Client: Which surface of the target, a polymerase nucleotidyl transferase domain-containing protein from Bacteroidota, does my nanobody cover?

Target: MQKQENITNKIKEKVKNIDTMATVILYGSRARGDFKINSDWDILILTPEPVNFKTEEKFSYPLYELEWETGNIISVLVKSKQEWESPKYKVTPLYQNIKKEGIKL

Starting nanobody: QVQLVESGGGLVQAGGSLRLSCAASGLTVDDYTLGWFRQAPGKEREFVAAIDFLGGTEYADSVKGRFTISRDNSKNTQYLQMNSLKPEDTAVYYCAATLVWNGLEPSDYKYWGQGTQVTVSS

Co-folded model of the target and the binder:
Amino acid sequence: MQKQENITNKIKEKVKNIDTMATVILYGSRARGDFKINSDWDILILTPEPVNFKTEEKFSYPLYELEWETGNIISVLVKSKQEWESPKYKVTPLYQNIKKEGIKL
Amino acid sequence: QVQLVESGGGLVQAGGSLRLSCAASGLTVDDYTLGWFRQAPGKEREFVAAIDFLGGTEYADSVKGRFTISRDNSKNTQYLQMNSLKPEDTAVYYCAATLVWNGLEPSDYKYWGQGTQVTVSS
Repeated sequence: MQKQENITNKIKEKVKNIDTMATVILYGSRARGDFKINSDWDILILTPEPVNFKTEEKFSYPLYELEWETGNIISVLVKSKQEWESPKYKVTPLYQNIKKEGIKL
Repeated sequence: QVQLVESGGGLVQAGGSLRLSCAASGLTVDDYTLGWFRQAPGKEREFVAAIDFLGGTEYADSVKGRFTISRDNSKNTQYLQMNSLKPEDTAVYYCAATLVWNGLEPSDYKYWGQGTQVTVSS
């Protein structure tokens, strides 16, 4: 529990240093509590801005560095808030699963 | 130390309206999923409405179209507007807050208010 809080706090700090308006959501087995020893830290980042290659790198690169520093596997999904909350995404199993199990960091 | 304080409950005739307020301190309402639950005598606490940290809303089927949940970030307060009230809506209403995105069950919620009585007379 304490190690899980430490890595999630570091993830939150890295993202907030880039954009204080970004939303950081933990999902997957780490959020459900049924993770295995080497399970990914599945992270959804919702930004107020449109997402392109530069936006994705801006968020994912510092988390890649954190992955290297800590030996954790961090899987990052970066989406604009508008796109994620659109009808197109809301009907997808991915959206529904993340909403069902997601925990805001 | 998080506190949630409900207000706005009371006695109202069937067909009437009430607006419940839930003022928060120790947390920022737009960072949380905020919920309303109710408990009638002899029954389990049941879900009424929620507004998540992205602004999405969920309602119990029994209140859809009559109740509206909202929040005002500048006042750090959430609201439940209750229209077309029925005697079946009589209950103690509780506000609650959680970091769980889809908070539909009482067990999903960490912080709770003390409750406010709503009584709907026929």

Consultant: A patch of strands, helices and a loop, where hydrophobic side chains lie among lysines. All structures and outcomes here come from computation, not measurement. Numbering runs sequentially along each chain, without an antibody scheme.

Client: Binder L54, in CDR2, rests against target L46, K81 and E85. What does L54R do to the complex?

Consultant: It greatly weakens predicted binding. Arginine pairs with target E85 but probably suffers from the like charge of K81, and binder E58 loses its salt bridge to target K99.

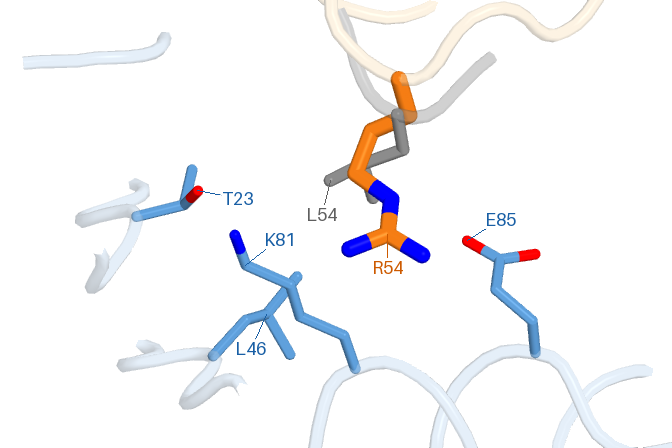
L54R beside target T23, L46, K81 and E85, with the old side chain gray, the new orange and the target blue. Dashes in these pictures mark polar contacts in a single prediction; a bond that most other predictions lack is treated as absent in the text.

Client: In CDR3, binder L99 hydrogen-bonds to target K104, backbone to backbone, and V100 grazes target G102. True or false: L54P+L99F+V100M costs binding.

Consultant: True, the predicted loss is large. No reliable pose emerges, so contacts cannot single out a culprit.

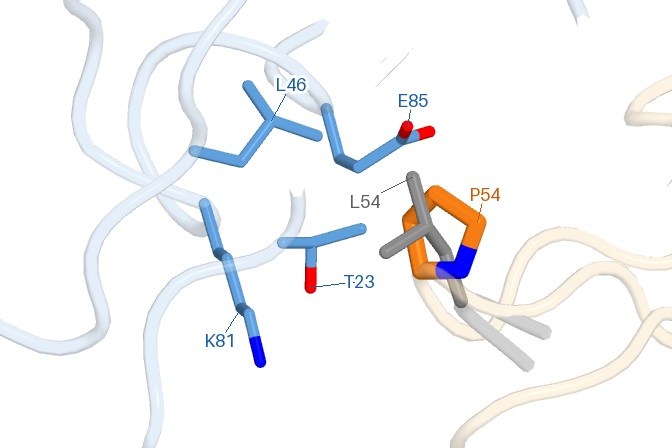
L54P beside target T23, L46, K81 and E85.

Client: Binder F53 lies against target T23, I25 and K104. Would F53N hold more firmly?

Consultant: No, far less firmly in the prediction, with no dependable pose. A small amide probably cannot replace the ring's hydrophobic cover.

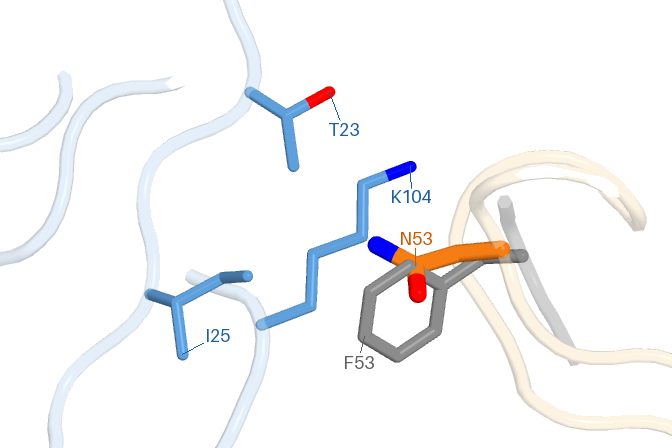
F53N beside target T23, I25 and K104.

Client: What does F53Q do at that same patch?

Consultant: It also sharply weakens predicted binding and leaves the pose uncertain. Extra length apparently cannot compensate for the missing ring.

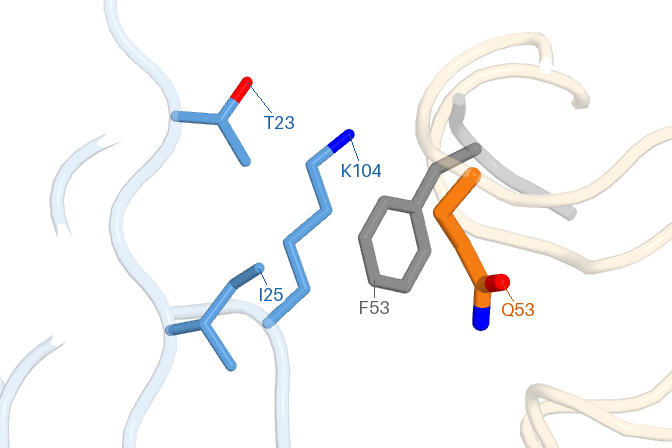
F53Q beside target T23, I25 and K104.

Client: Binder D30 has no steady contact, D31 makes a salt bridge and backbone hydrogen bond to target K104, and N102 touches target K99. True or false: D30S+D31E+N102E costs binding.

Consultant: False, it gains predicted binding and becomes the template, the design we build on. Binder E31 keeps the salt bridge, and E102 reaches target K99 and K100. An acid plausibly suits those lysines, though the substitutions share the credit.

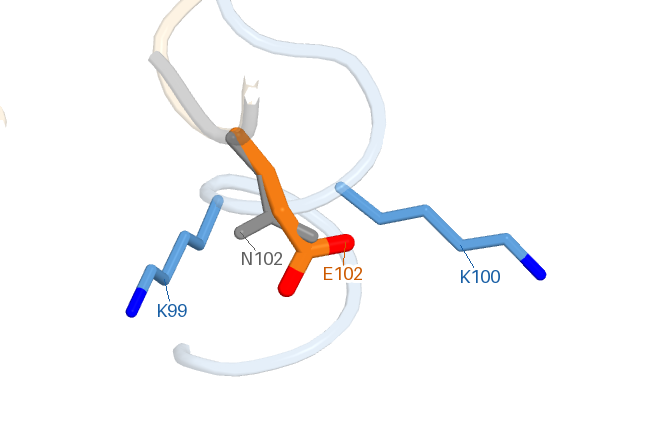
N102E beside target K99 and K100.

Client: Would E31D+L54W grip harder, changing the binder's partner for target K104 and its leucine beside target L46?

Consultant: No, the modelled grip is weaker. The salt bridge survives and tryptophan hydrogen-bonds to target T23, but binder F53 loses target T23 and binder W101 loses target W84. The bulky ring may displace its neighbors.

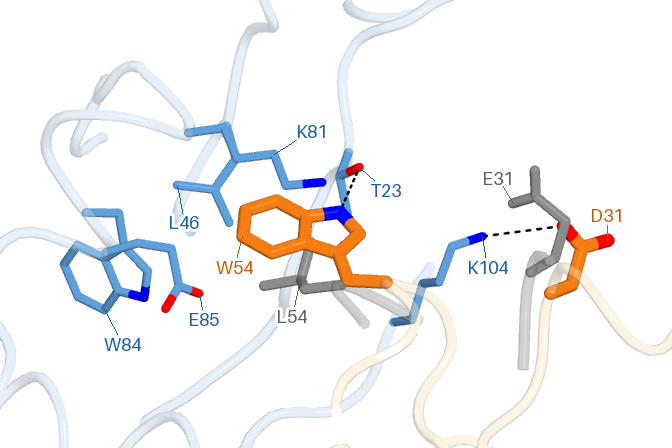
E31D+L54W beside target T23, L46, K81, W84, E85 and K104.

Client: Binder V100 only brushes target G102, and binder E105 has no lasting contact. What does V100R+E105R do?

Consultant: It strengthens predicted binding and becomes the template. Binder R100 skims target K100 through I103, R105 stays clear, and L54 now meets target T23. These modest changes do not really explain the gain.

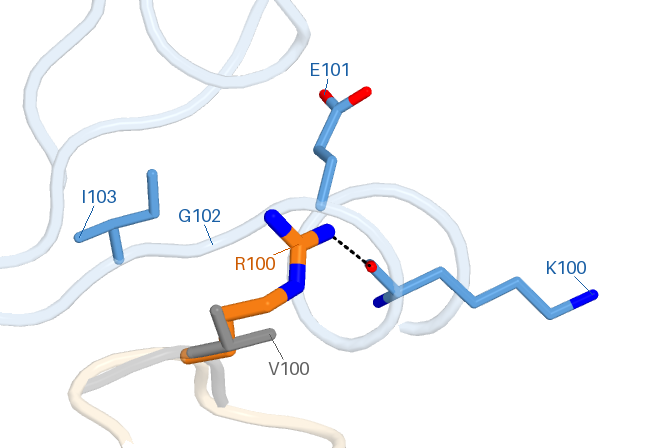
V100R beside target K100, E101, G102 and I103.

Client: Binder W101 nestles among target I25, W84, Y95, I98, K99 and G102, sharing a backbone hydrogen bond with G102. True or false: W101Y costs binding.

Consultant: False, predicted binding improves, and the template takes this substitution. Tyrosine gives up target Y95 but keeps the backbone bond and most of the packing, and it hydrogen-bonds to target W84. A ring with a polar tip seems to fit this pocket better.

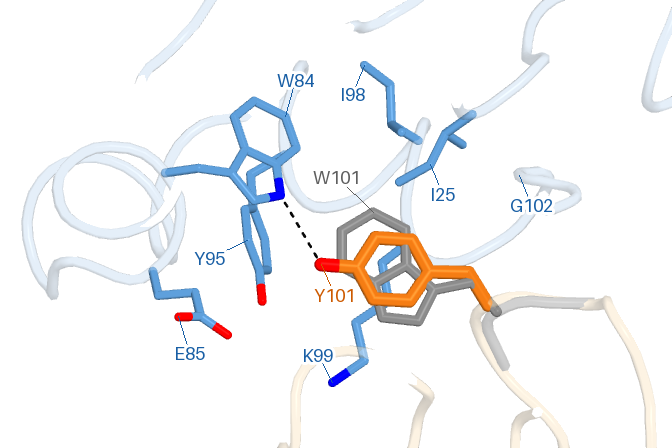
W101Y beside target I25, W84, E85, Y95, I98, K99 and G102.

Client: Binder L54 now touches target T23, L46 and E85, L99 bonds to the target's K104 backbone, and R100 skims its loop. Would L54F+L99R+R100K hold more firmly?

Consultant: No, far less firmly by prediction. Binder F54 spreads further while F53 loses target T23, and binder R99 brings positive charge near target K12 and K104. Crowding and repulsion may both contribute.

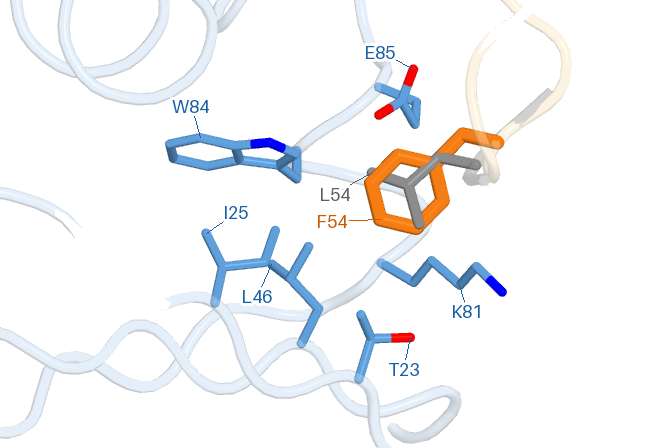
L54F beside target T23, I25, L46, K81, W84 and E85.

Client: What does L54N alone do, replacing that same leucine?

Consultant: It weakens predicted binding. Asparagine hydrogen-bonds to target E85, which apparently does not repay the lost packing against T23 and L46.

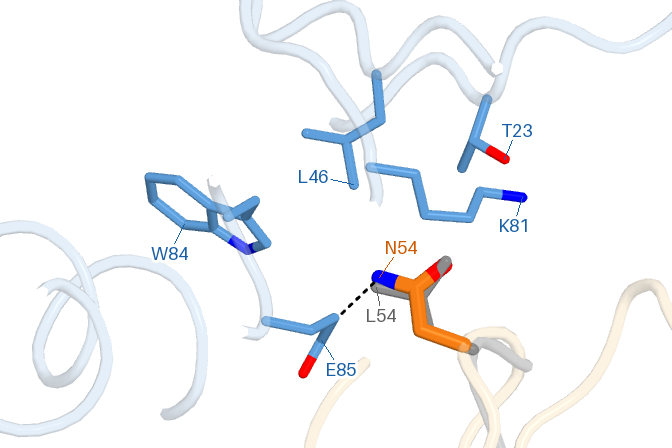
L54N beside target T23, L46, K81, W84 and E85.

Client: Binder D52 now just grazes target K99. True or false: D52S+L54Y, which also replaces the leucine by target L46, costs binding.

Consultant: True, much predicted binding is lost. Serine finds no steady partner. Tyrosine hydrogen-bonds to target T23, but binder Y101 loses target I98 and binder E102 loses target K100. A large ring may again be shifting the interface, though neither substitution is isolated.

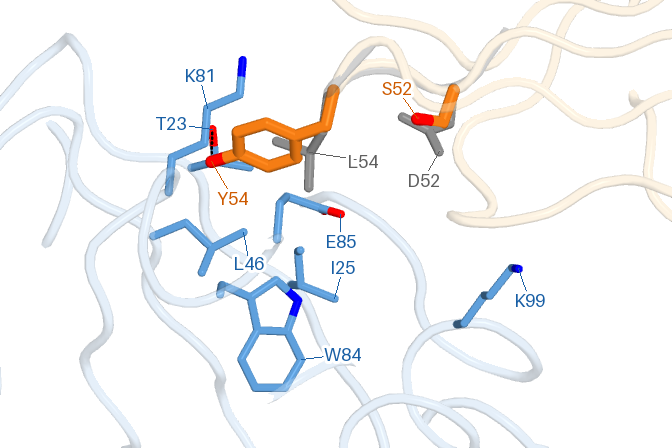
D52S+L54Y beside target T23, I25, L46, K81, W84, E85 and K99.

Client: Binder E58 forms a salt bridge with target K99. Would E58D hold tighter?

Consultant: No, the expected hold is about the same, so the template keeps E58. Aspartate preserves the bridge, suggesting that either acid can reach.

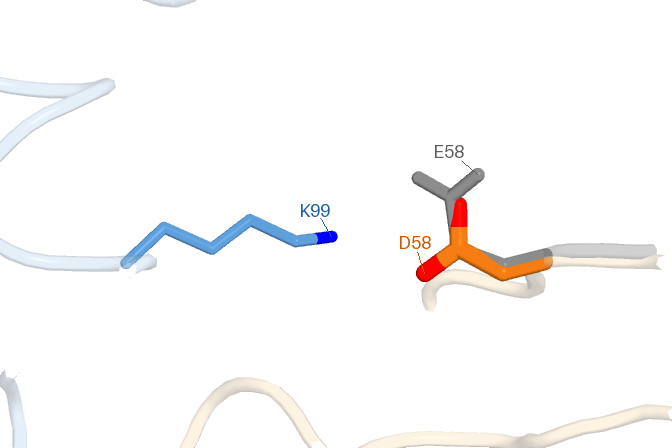
E58D beside target K99.

Client: Binder L99 bonds to the target's K104 backbone, and Y101 fills the pocket by target W84. What does L99F+Y101S do?

Consultant: It severely weakens predicted binding. Both backbone bonds persist and serine adds hydrogen bonds, but contact with target I25, W84 and I98 disappears. The emptied pocket is a likely cause.

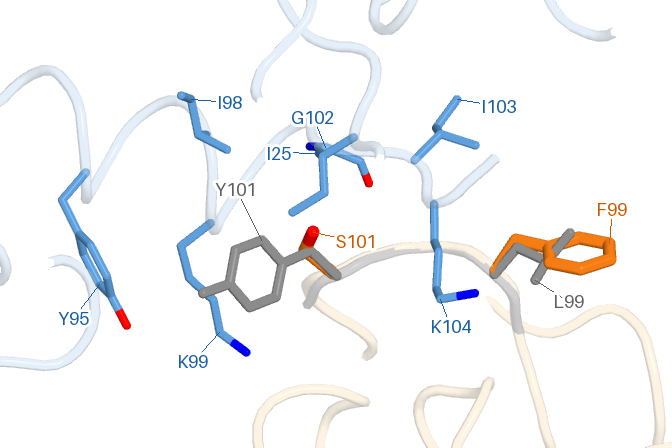
L99F+Y101S beside target I25, Y95, I98, K99, G102, I103 and K104.

Client: True or false: L54N+Y101M, replacing the binder's contacts with target L46 and W84, costs binding.

Consultant: True, and the computed loss exceeds that of L54N alone. Asparagine again bonds to target E85, while methionine retains I98 and K99 but misses I25 and W84. A flexible chain seems a poor stand-in for the ring.

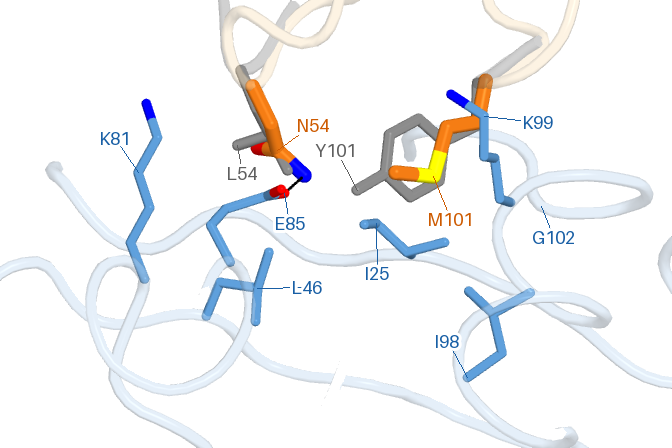
L54N+Y101M beside target I25, L46, K81, E85, I98, K99 and G102.

Client: Binder F53 and Y101 both touch target I25. Would F53E+Y101R hold more firmly?

Consultant: No, the predicted hold is far weaker, with no trustworthy pose. Putting charges in place of both rings probably ill suits this hydrophobic surface.

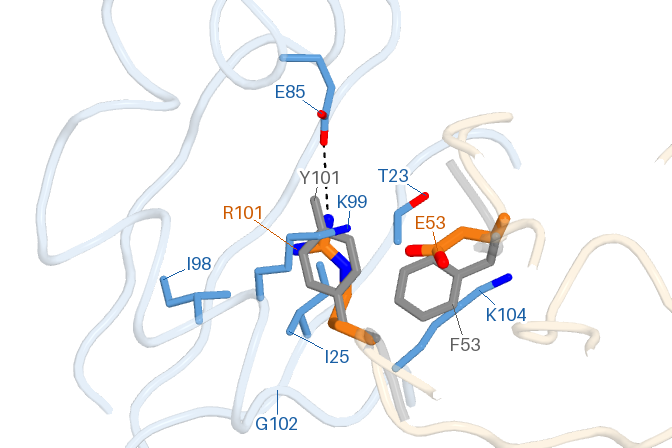
F53E+Y101R beside target T23, I25, E85, I98, K99, G102 and K104.

Client: Binder R100 skims the target loop, Y101 occupies the pocket, and E102 meets target K99 and K100. What does R100H+Y101Q+E102W do?

Consultant: It greatly weakens predicted binding. Histidine settles against target I103, but glutamine loses I25, W84 and I98, and tryptophan loses K100. Removing the pocket's ring and the acid may both matter.

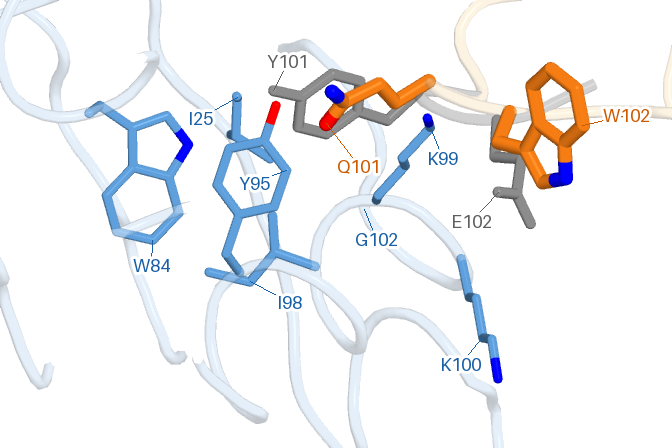
Y101Q+E102W beside target I25, W84, Y95, I98, K99, K100 and G102.

Client: True or false: E31D+Y101W+E102N, restoring the binder's original partners for target K104, W84 and K99, costs binding.

Consultant: True, predicted binding falls steeply. Aspartate keeps the salt bridge, tryptophan regains target Y95 but lacks the hydrogen bond to W84, and asparagine no longer lies against K99, though its backbone bond remains. This fits the earlier gains without apportioning them.

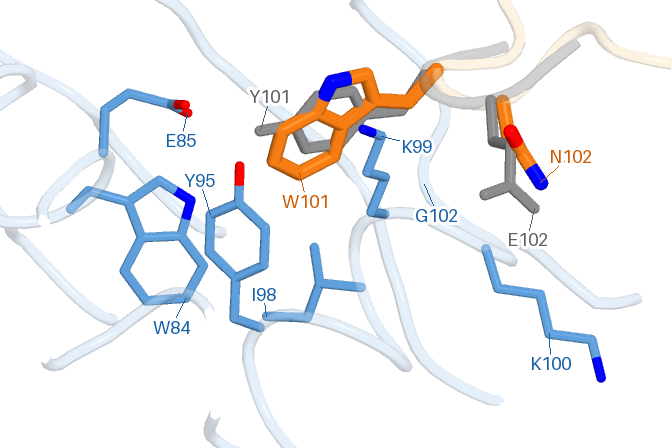
Y101W+E102N beside target W84, E85, Y95, I98, K99, K100 and G102.

Client: Which design comes out best?

Consultant: The template carrying D30S+D31E+V100R+W101Y+N102E+E105R, predicted to bind far better than the start, with a confidently modelled interface.

Its sequence: QVQLVESGGGLVQAGGSLRLSCAASGLTVSEYTLGWFRQAPGKEREFVAAIDFLGGTEYADSVKGRFTISRDNSKNTQYLQMNSLKPEDTAVYYCAATLRYEGLRPSDYKYWGQGTQVTVSS

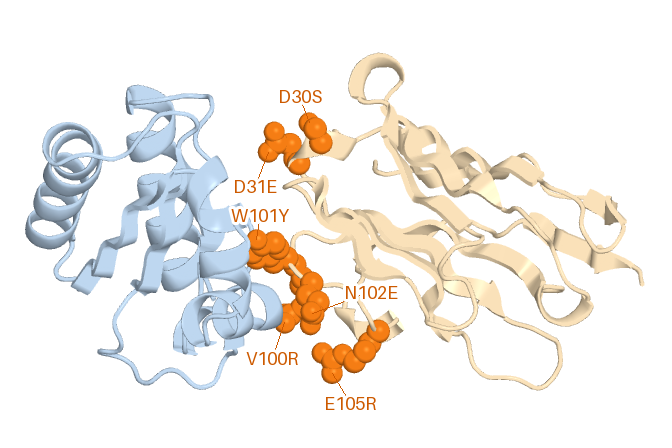
The final complex, target pale blue and binder pale orange, with changed side chains as orange spheres.

Client: So what does this target want from a binder?

Consultant: The predictions favor a hydrophobic center: phenylalanine at binder 53 over target T23 and I25, leucine at binder 54 against target L46, and tyrosine at binder 101, hydrogen-bonded to target W84. The backbones of binder 99, 101 and 102 pair with target K104, G102 and K99, respectively. Around that center, they favor acids facing lysines: binder 31 toward target K104, binder 58 toward target K99, and binder 102 toward target K99 and K100. Arginines at binder 100 and 105 help as a pair, for unclear reasons.

They disfavor polar replacements at binder 53 and 54, and designs with large rings at 54, no ring at 101, or positive charge beside target K81 or K104. Extra hydrogen bonds do not appear to make up for lost hydrophobic packing.